# A nanobody against FixJ

Target, the transcriptional regulatory protein FixJ from Rhodospirillales: MPAALVVDDDPDIRRLLRRLLHQRGWSVREAASGGEGVAAVRDSRPDLLFTDIFMSGGTGIDLLHALAPHRAGLTVVVMSGDSHHDGIDQFQLALSLGASATLPKPFDAAMIDAILQAHLPR

Starting nanobody: QVQLVESGGGLVQPGGRLRLSCAASGFIFNIRSMQWYRQSPGTERELVAAIYIVWDEIDYGDSVKGRFTISRDNAKTTVYLEMNSLKPEDTATYYCSAWKDGRTYWGRGTQVTVSS

Predicted structure:
Amino acid sequence: MPAALVVDDDPDIRRLLRRLLHQRGWSVREAASGGEGVAAVRDSRPDLLFTDIFMSGGTGIDLLHALAPHRAGLTVVVMSGDSHHDGIDQFQLALSLGASATLPKPFDAAMIDAILQAHLPR
Amino acid sequence: QVQLVESGGGLVQPGGRLRLSCAASGFIFNIRSMQWYRQSPGTERELVAAIYIVWDEIDYGDSVKGRFTISRDNAKTTVYLEMNSLKPEDTATYYCSAWKDGRTYWGRGTQVTVSS
Repeated sequence: MPAALVVDDDPDIRRLLRRLLHQRGWSVREAASGGEGVAAVRDSRPDLLFTDIFMSGGTGIDLLHALAPHRAGLTVVVMSGDSHHDGIDQFQLALSLGASATLPKPFDAAMIDAILQAHLPR
Repeated sequence: QVQLVESGGGLVQPGGRLRLSCAASGFIFNIRSMQWYRQSPGTERELVAAIYIVWDEIDYGDSVKGRFTISRDNAKTTVYLEMNSLKPEDTATYYCSAWKDGRTYWGRGTQVTVSS
């Protein structure tokens, strides 16, 4: 069973992603912060990770940096409702730091399907 | 913008101990994490230990877990690596790094040699 980790401090986003991914045959773990996220990856590496960019106490950019030693076999998708912050394209920054894909919020099932098809084995 | 200077490397016998220091200077406010990496000739740089200041989390490479301890002096913006039970396999150049403003800054490294 393929394994996913969803990192977002918004429980509604975590619930939505858990539902969509579970319906598509993924086991899903959740983390509410980047710190919980790095600990979860250290405990058991997932095949797929979703992280929000802007979270309290740290960012998805910080998490992406922390995950660099653990990137082999890991697909990382970065989410945001506002990809431009302080004059910086946060999606471009995430991609330059090794993110596999980006996911603007709000998103729907079709956008999740597109990511799974493009970046993961069938 | 951030400068990192490692010290404390040297030659030590197997089973020995060393303490590495990394002093950060320059624009050091809001450093979000600091790390120790190591590299032997002909290998890729590997994570030894990290302290994620932003989350109060610590991580270690599998080969050093239980033997090495990373710590930080909040008053001095200095990161330490206490290395115990050293093995010949620990021989490498050890690099300090810092994560700030979406960038990684690197020190020049300090040599650790474990040999009988």

The site spans helical target residues G34, G35, V38, R42, I61, D62, L63, H65, A66, L93 and L97, plus loop residues G57, G58, T59, P69 and H70. Numbering is sequential along each chain, not by an antibody scheme. All structures and binding effects here come from computation, not experiment.

Each candidate changes the incumbent, the best nanobody so far, which is initially the starting sequence.

## Around target D62 and H65

W55R: predicted binding deteriorates versus the incumbent. In CDR2, W55 lies against target G34, G35, V38, D62, L63 and A66 and hydrogen-bonds to the G57 backbone. Arginine finds no lasting contact, and the pose shifts. A flexible, charged chain probably cannot cover this glycine-rich patch as a flat ring does.

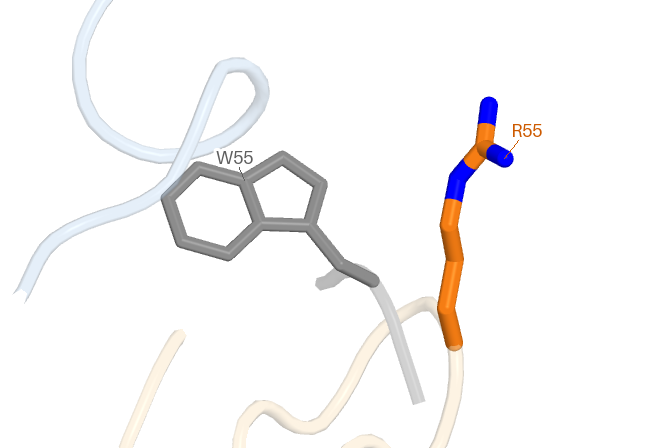
W55R, with the old binder overlaid on the new pose and no target residue near enough to draw; close-ups show old side chains gray, new ones orange and target residues blue. These views use one predicted model apiece and draw its polar contacts as dashes; the discussion ignores those that don't recur across predictions.

In the R32K+Y52T candidate, modelled recognition of the target is far poorer. R32 in CDR1 forms a salt bridge with target D62, while Y52 in CDR2 rests on target A66 and hydrogen-bonds to its backbone. Lysine keeps the charge, but threonine lacks tyrosine's reach. No reliable pose emerges, and either change could be responsible.

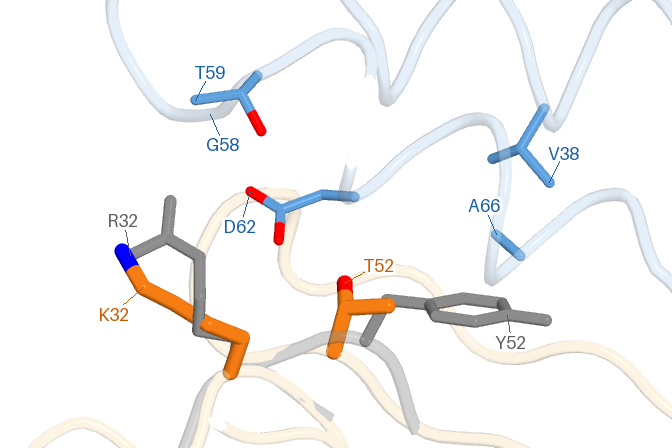
R32K+Y52T overlaid on the earlier pose, with target V38, D62 and A66.

Between the incumbent and Y52D+W99T, the better predicted binder is the incumbent, by far. W99 in CDR3 covers target I61, H65 and L97 and hydrogen-bonds to D62. Removing both rings plausibly strips away too much buried surface, and the model cannot place the nanobody with confidence.

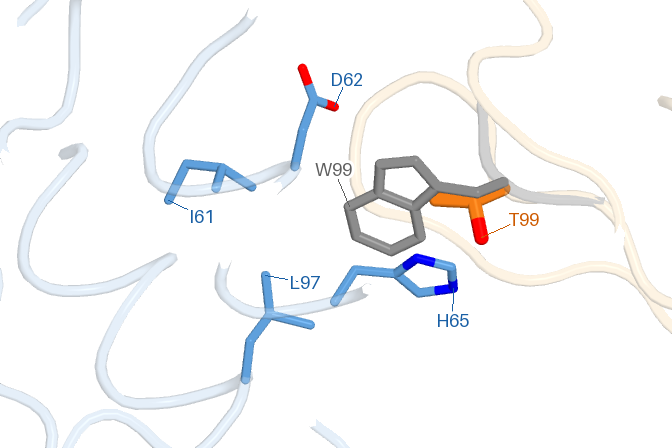
W99T overlaid on the earlier pose, with target I61, D62, H65 and L97.

Y52L+W99Y should bind much less avidly than the incumbent. These replacements are milder, yet docking is again uncertain. Leucine cannot make Y52's hydrogen bond to target A66, and tyrosine differs from W99 in size and donor position. Their effects cannot be separated.

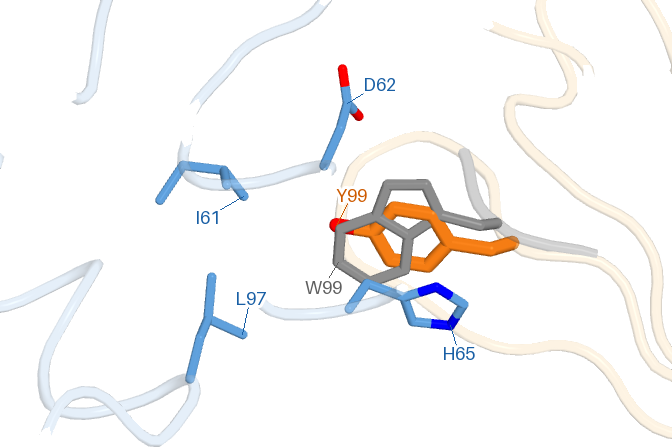
W99Y beside target I61, D62, H65 and L97.

With S33D+Q35E, predicted affinity falls sharply. Both original CDR1 residues only graze target H65. The candidate has no dependable pose, perhaps because it brings two acids near target D62.

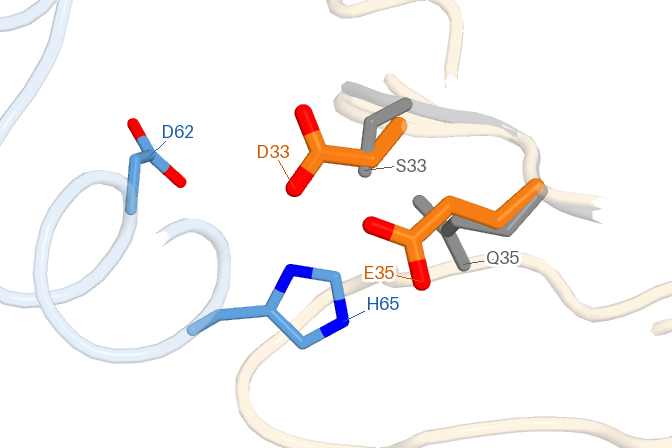
S33D+Q35E overlaid on the earlier pose, with target D62 and H65.

## CDR2 and its neighbors

E57S+D59S: computed binding weakens versus the incumbent. In CDR2, E57 forms a salt bridge with target R42, while D59 leans on R42 and hydrogen-bonds to H70. S57 makes no stable contact, and S59 only hydrogen-bonds to R42. Binder Y52 also loses its bond to the target backbone. New contacts from binder V54, Y60 and T104 apparently cannot compensate.

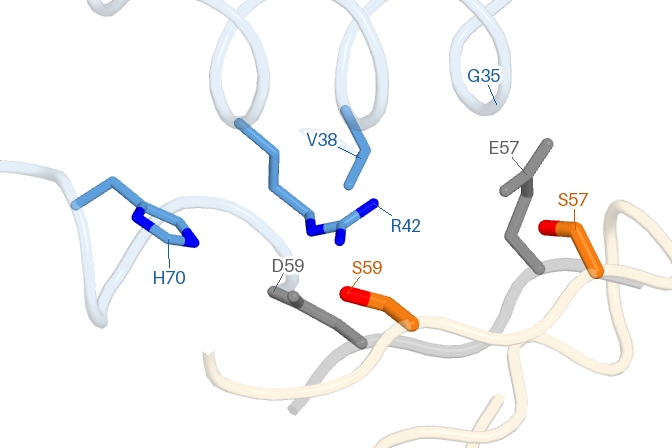
E57S+D59S beside target G35, V38, R42 and H70.

In the Y52K candidate, predicted recognition is far poorer, and no trustworthy pose remains. This change isolates Y52, suggesting that lysine's length is no substitute for a rigid ring on target A66 and a hydroxyl reaching its backbone.

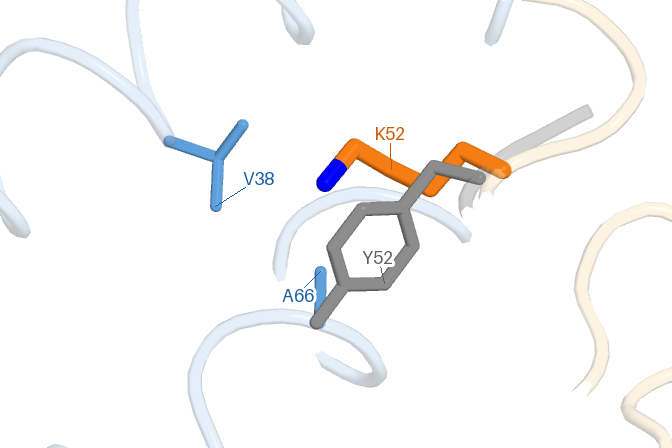
Y52K overlaid on the earlier pose, with target V38 and A66.

Of the incumbent and S33D+W55E, the incumbent is expected to bind far better. The candidate gives up W55's broad cover and adds acids on the face meeting target D62. Lost packing and repulsion could each explain its unresolved pose.

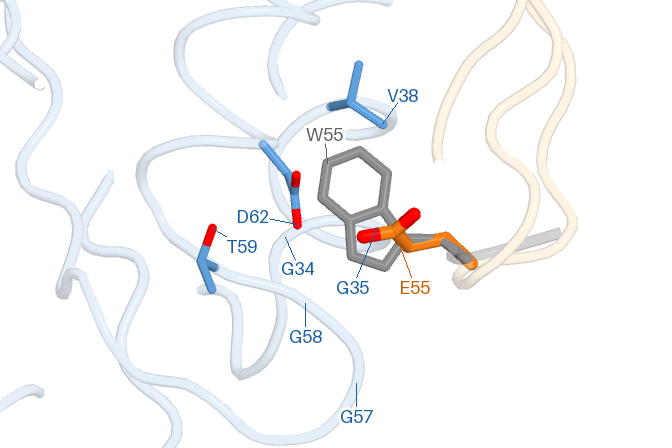
W55E overlaid on the earlier pose, with target G34, G35, V38 and D62.

E57V should bind more avidly than the incumbent, and replaces it. Valine gives up the salt bridge to target R42 and brushes G35 and V38, while binder D59 takes over the pairing with R42. One acid seems enough here, which fits the setback when both became serine.

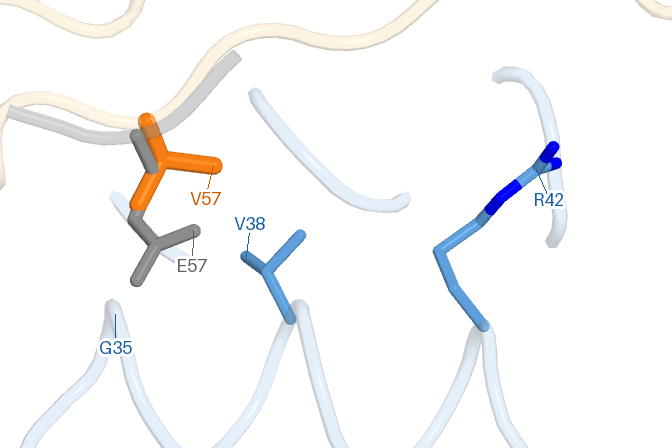
E57V beside target G35, V38 and R42.

With F29S, predicted affinity increases, and this candidate becomes the incumbent, keeping V57. Neither residue at this CDR1 position stays in touch with the target, so the contacts do not explain the gain.

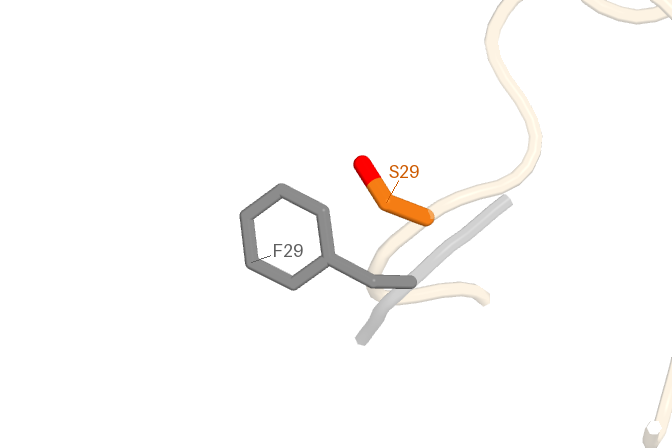
F29S, with no target residue near enough to draw.

D59E: modelled binding deteriorates versus the incumbent. Glutamate still lies against target R42 and hydrogen-bonds to H70, but the salt bridge disappears, as does binder Y52's bond to target A66. The charge is unchanged, so the extra methylene probably spoils the geometry.

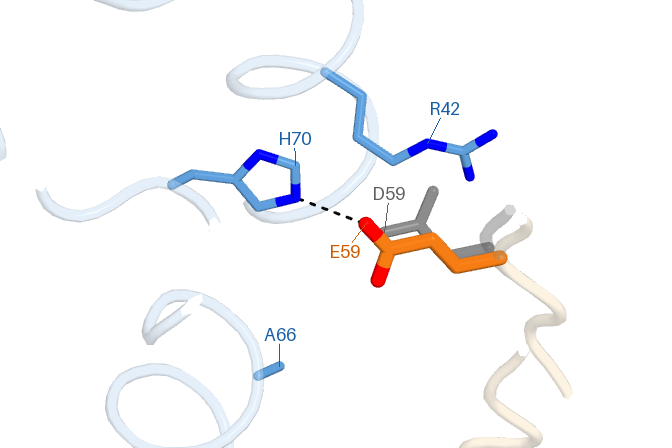
D59E beside target R42, A66 and H70.

In the Y52E+W55F candidate, computed recognition is much poorer, with no credible pose. Phenylalanine offers less ring surface to the patch around target G34 and G35, and glutamate removes the ring on A66. Since Y52 changes too, phenylalanine's own effect is unknown.

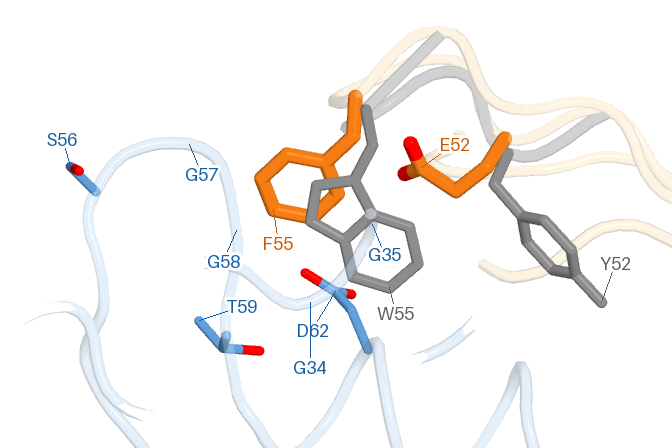
Y52E+W55F overlaid on the earlier pose, with target G34, G35, G57 and D62.

Between the incumbent and D59A, predictions favor the incumbent by a wide margin. Alanine can neither pair with target R42 nor hydrogen-bond to H70, and the pose becomes uncertain. With E57 already gone, D59 appears to anchor this edge.

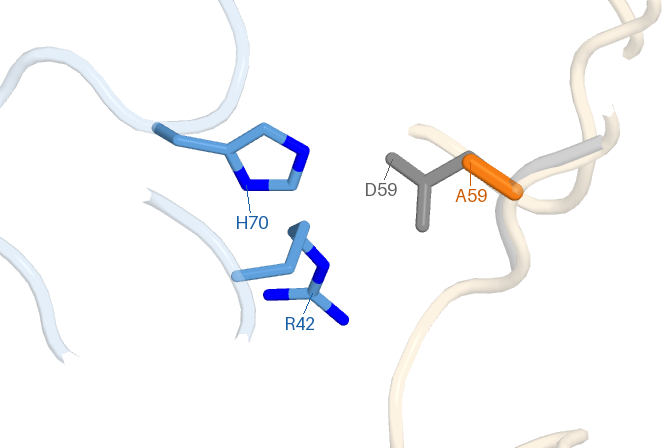
D59A overlaid on the earlier pose, with target R42 and H70.

## CDR3 and the other binding loops

G102A+T104D should bind more avidly than the incumbent, and both CDR3 changes carry forward. G102 skims target L97, whereas alanine lightly meets I61 and L93. D104 turns a faint contact with target H65 into a hydrogen bond, while binder S33 and Q35 lose the bonds they have by now formed to that histidine. This candidate alone cannot show which change helps.

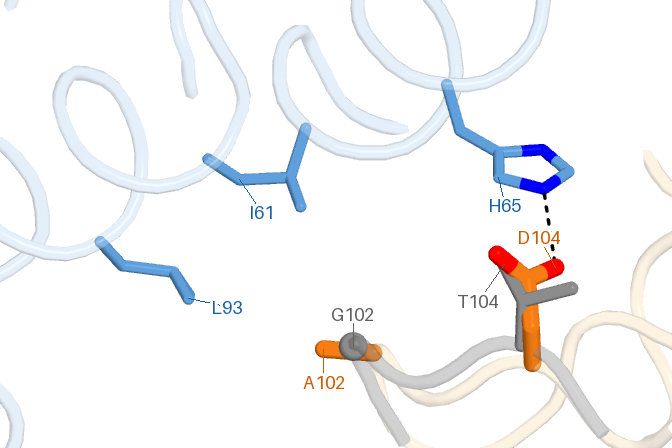
G102A+T104D beside target I61, H65 and L93.

With W99S, predicted affinity drops steeply and the nanobody cannot be reliably placed. Serine is probably too small to cover target H65 and L97 or reach D62. This single change supports what the earlier pairs suggest about W99.

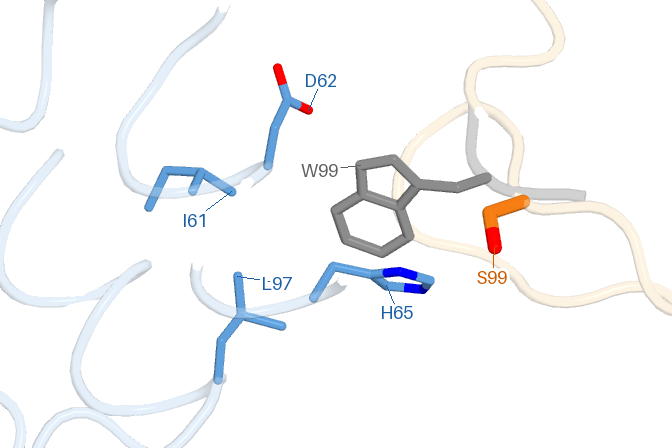
W99S beside target I61, D62, H65 and L97.

I28T+K100S: predicted binding holds steady, and the incumbent stays. These CDR1 and CDR3 positions make no persistent target contact before or after. Binder K65 comes near the like-charged target R42, with no evident net cost.

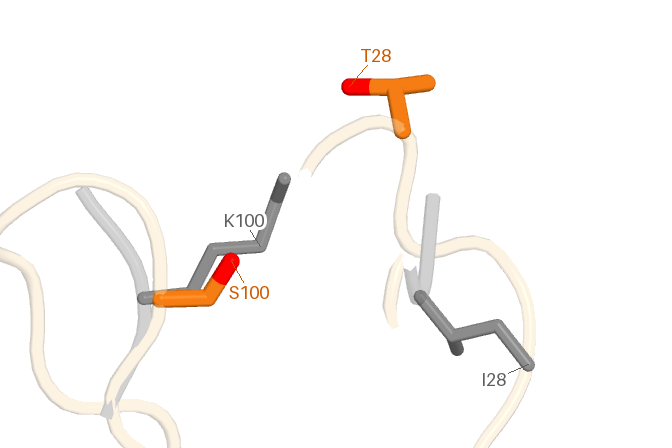
I28T+K100S, with the old binder overlaid on the new pose and no target residue near enough to draw.

In the W55S candidate, modelled recognition is far poorer, with no convincing pose. Serine is uncharged, so losing the ring's cover from target G34 to A66 seems damaging in itself.

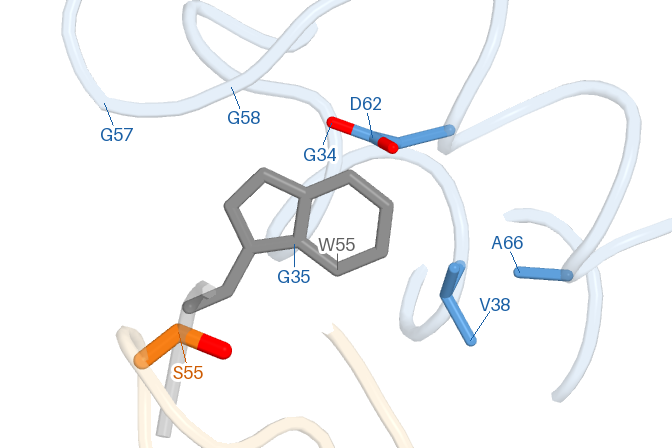
W55S overlaid on the earlier pose, with target G34, G35, V38, D62 and A66.

Of the incumbent and the reversion D104T, neither is the better predicted binder, so D104 stays. Threonine only grazes target H65, but binder S33 and Q35 regain their hydrogen bonds to it. The two arrangements seem interchangeable, which points to G102A as the likelier source of the earlier gain.

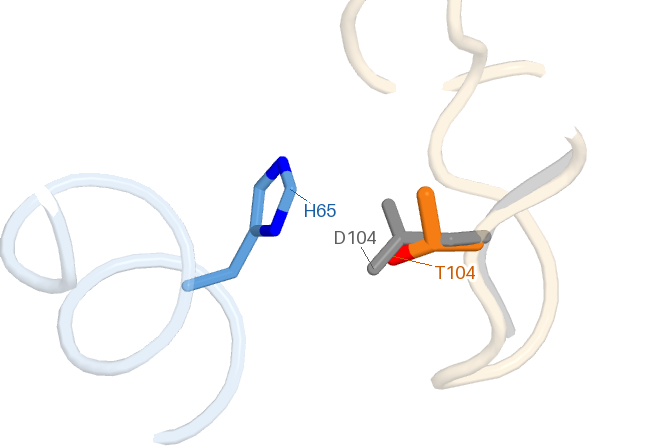
D104T beside target H65.

## What the target wants

The best design carries F29S+E57V+G102A+T104D. It has a confidently modelled interface and is predicted to bind far better than the start.

Final nanobody: QVQLVESGGGLVQPGGRLRLSCAASGFISNIRSMQWYRQSPGTERELVAAIYIVWDVIDYGDSVKGRFTISRDNAKTTVYLEMNSLKPEDTATYYCSAWKDARDYWGRGTQVTVSS

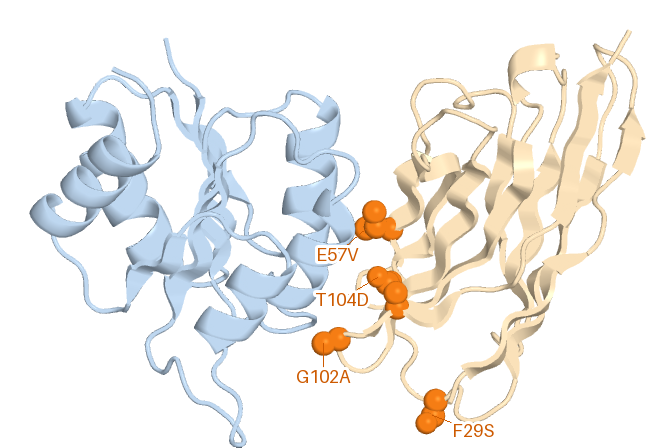
The final complex, with the target pale blue, the binder pale orange and side chains that differ from the start as orange spheres.

The predictions favor keeping three binder aromatics: W55 over the target's G34, G35 and V38 patch, Y52 on A66 and its backbone, and W99 across H65 and L97 with a hydrogen bond to D62. Binder R32 pairs with target D62 and framework L47 rests on target P69, though neither is tested alone.

For target R42 and H70, they favor a short acid at binder position 59, with valine preferred to a second acid at 57. In the final model, the binder's own D62 and the backbone of its Y60 also engage R42. Around the edges, alanine at binder position 102 seems to suit the target's hydrophobic I61 and L93, position 104 accepts aspartate or threonine, and serine is favored at 29 for no visible reason.

The predictions argue against replacing any of the three aromatics, lengthening or neutralizing D59, or making binder positions 33 and 35 acidic together.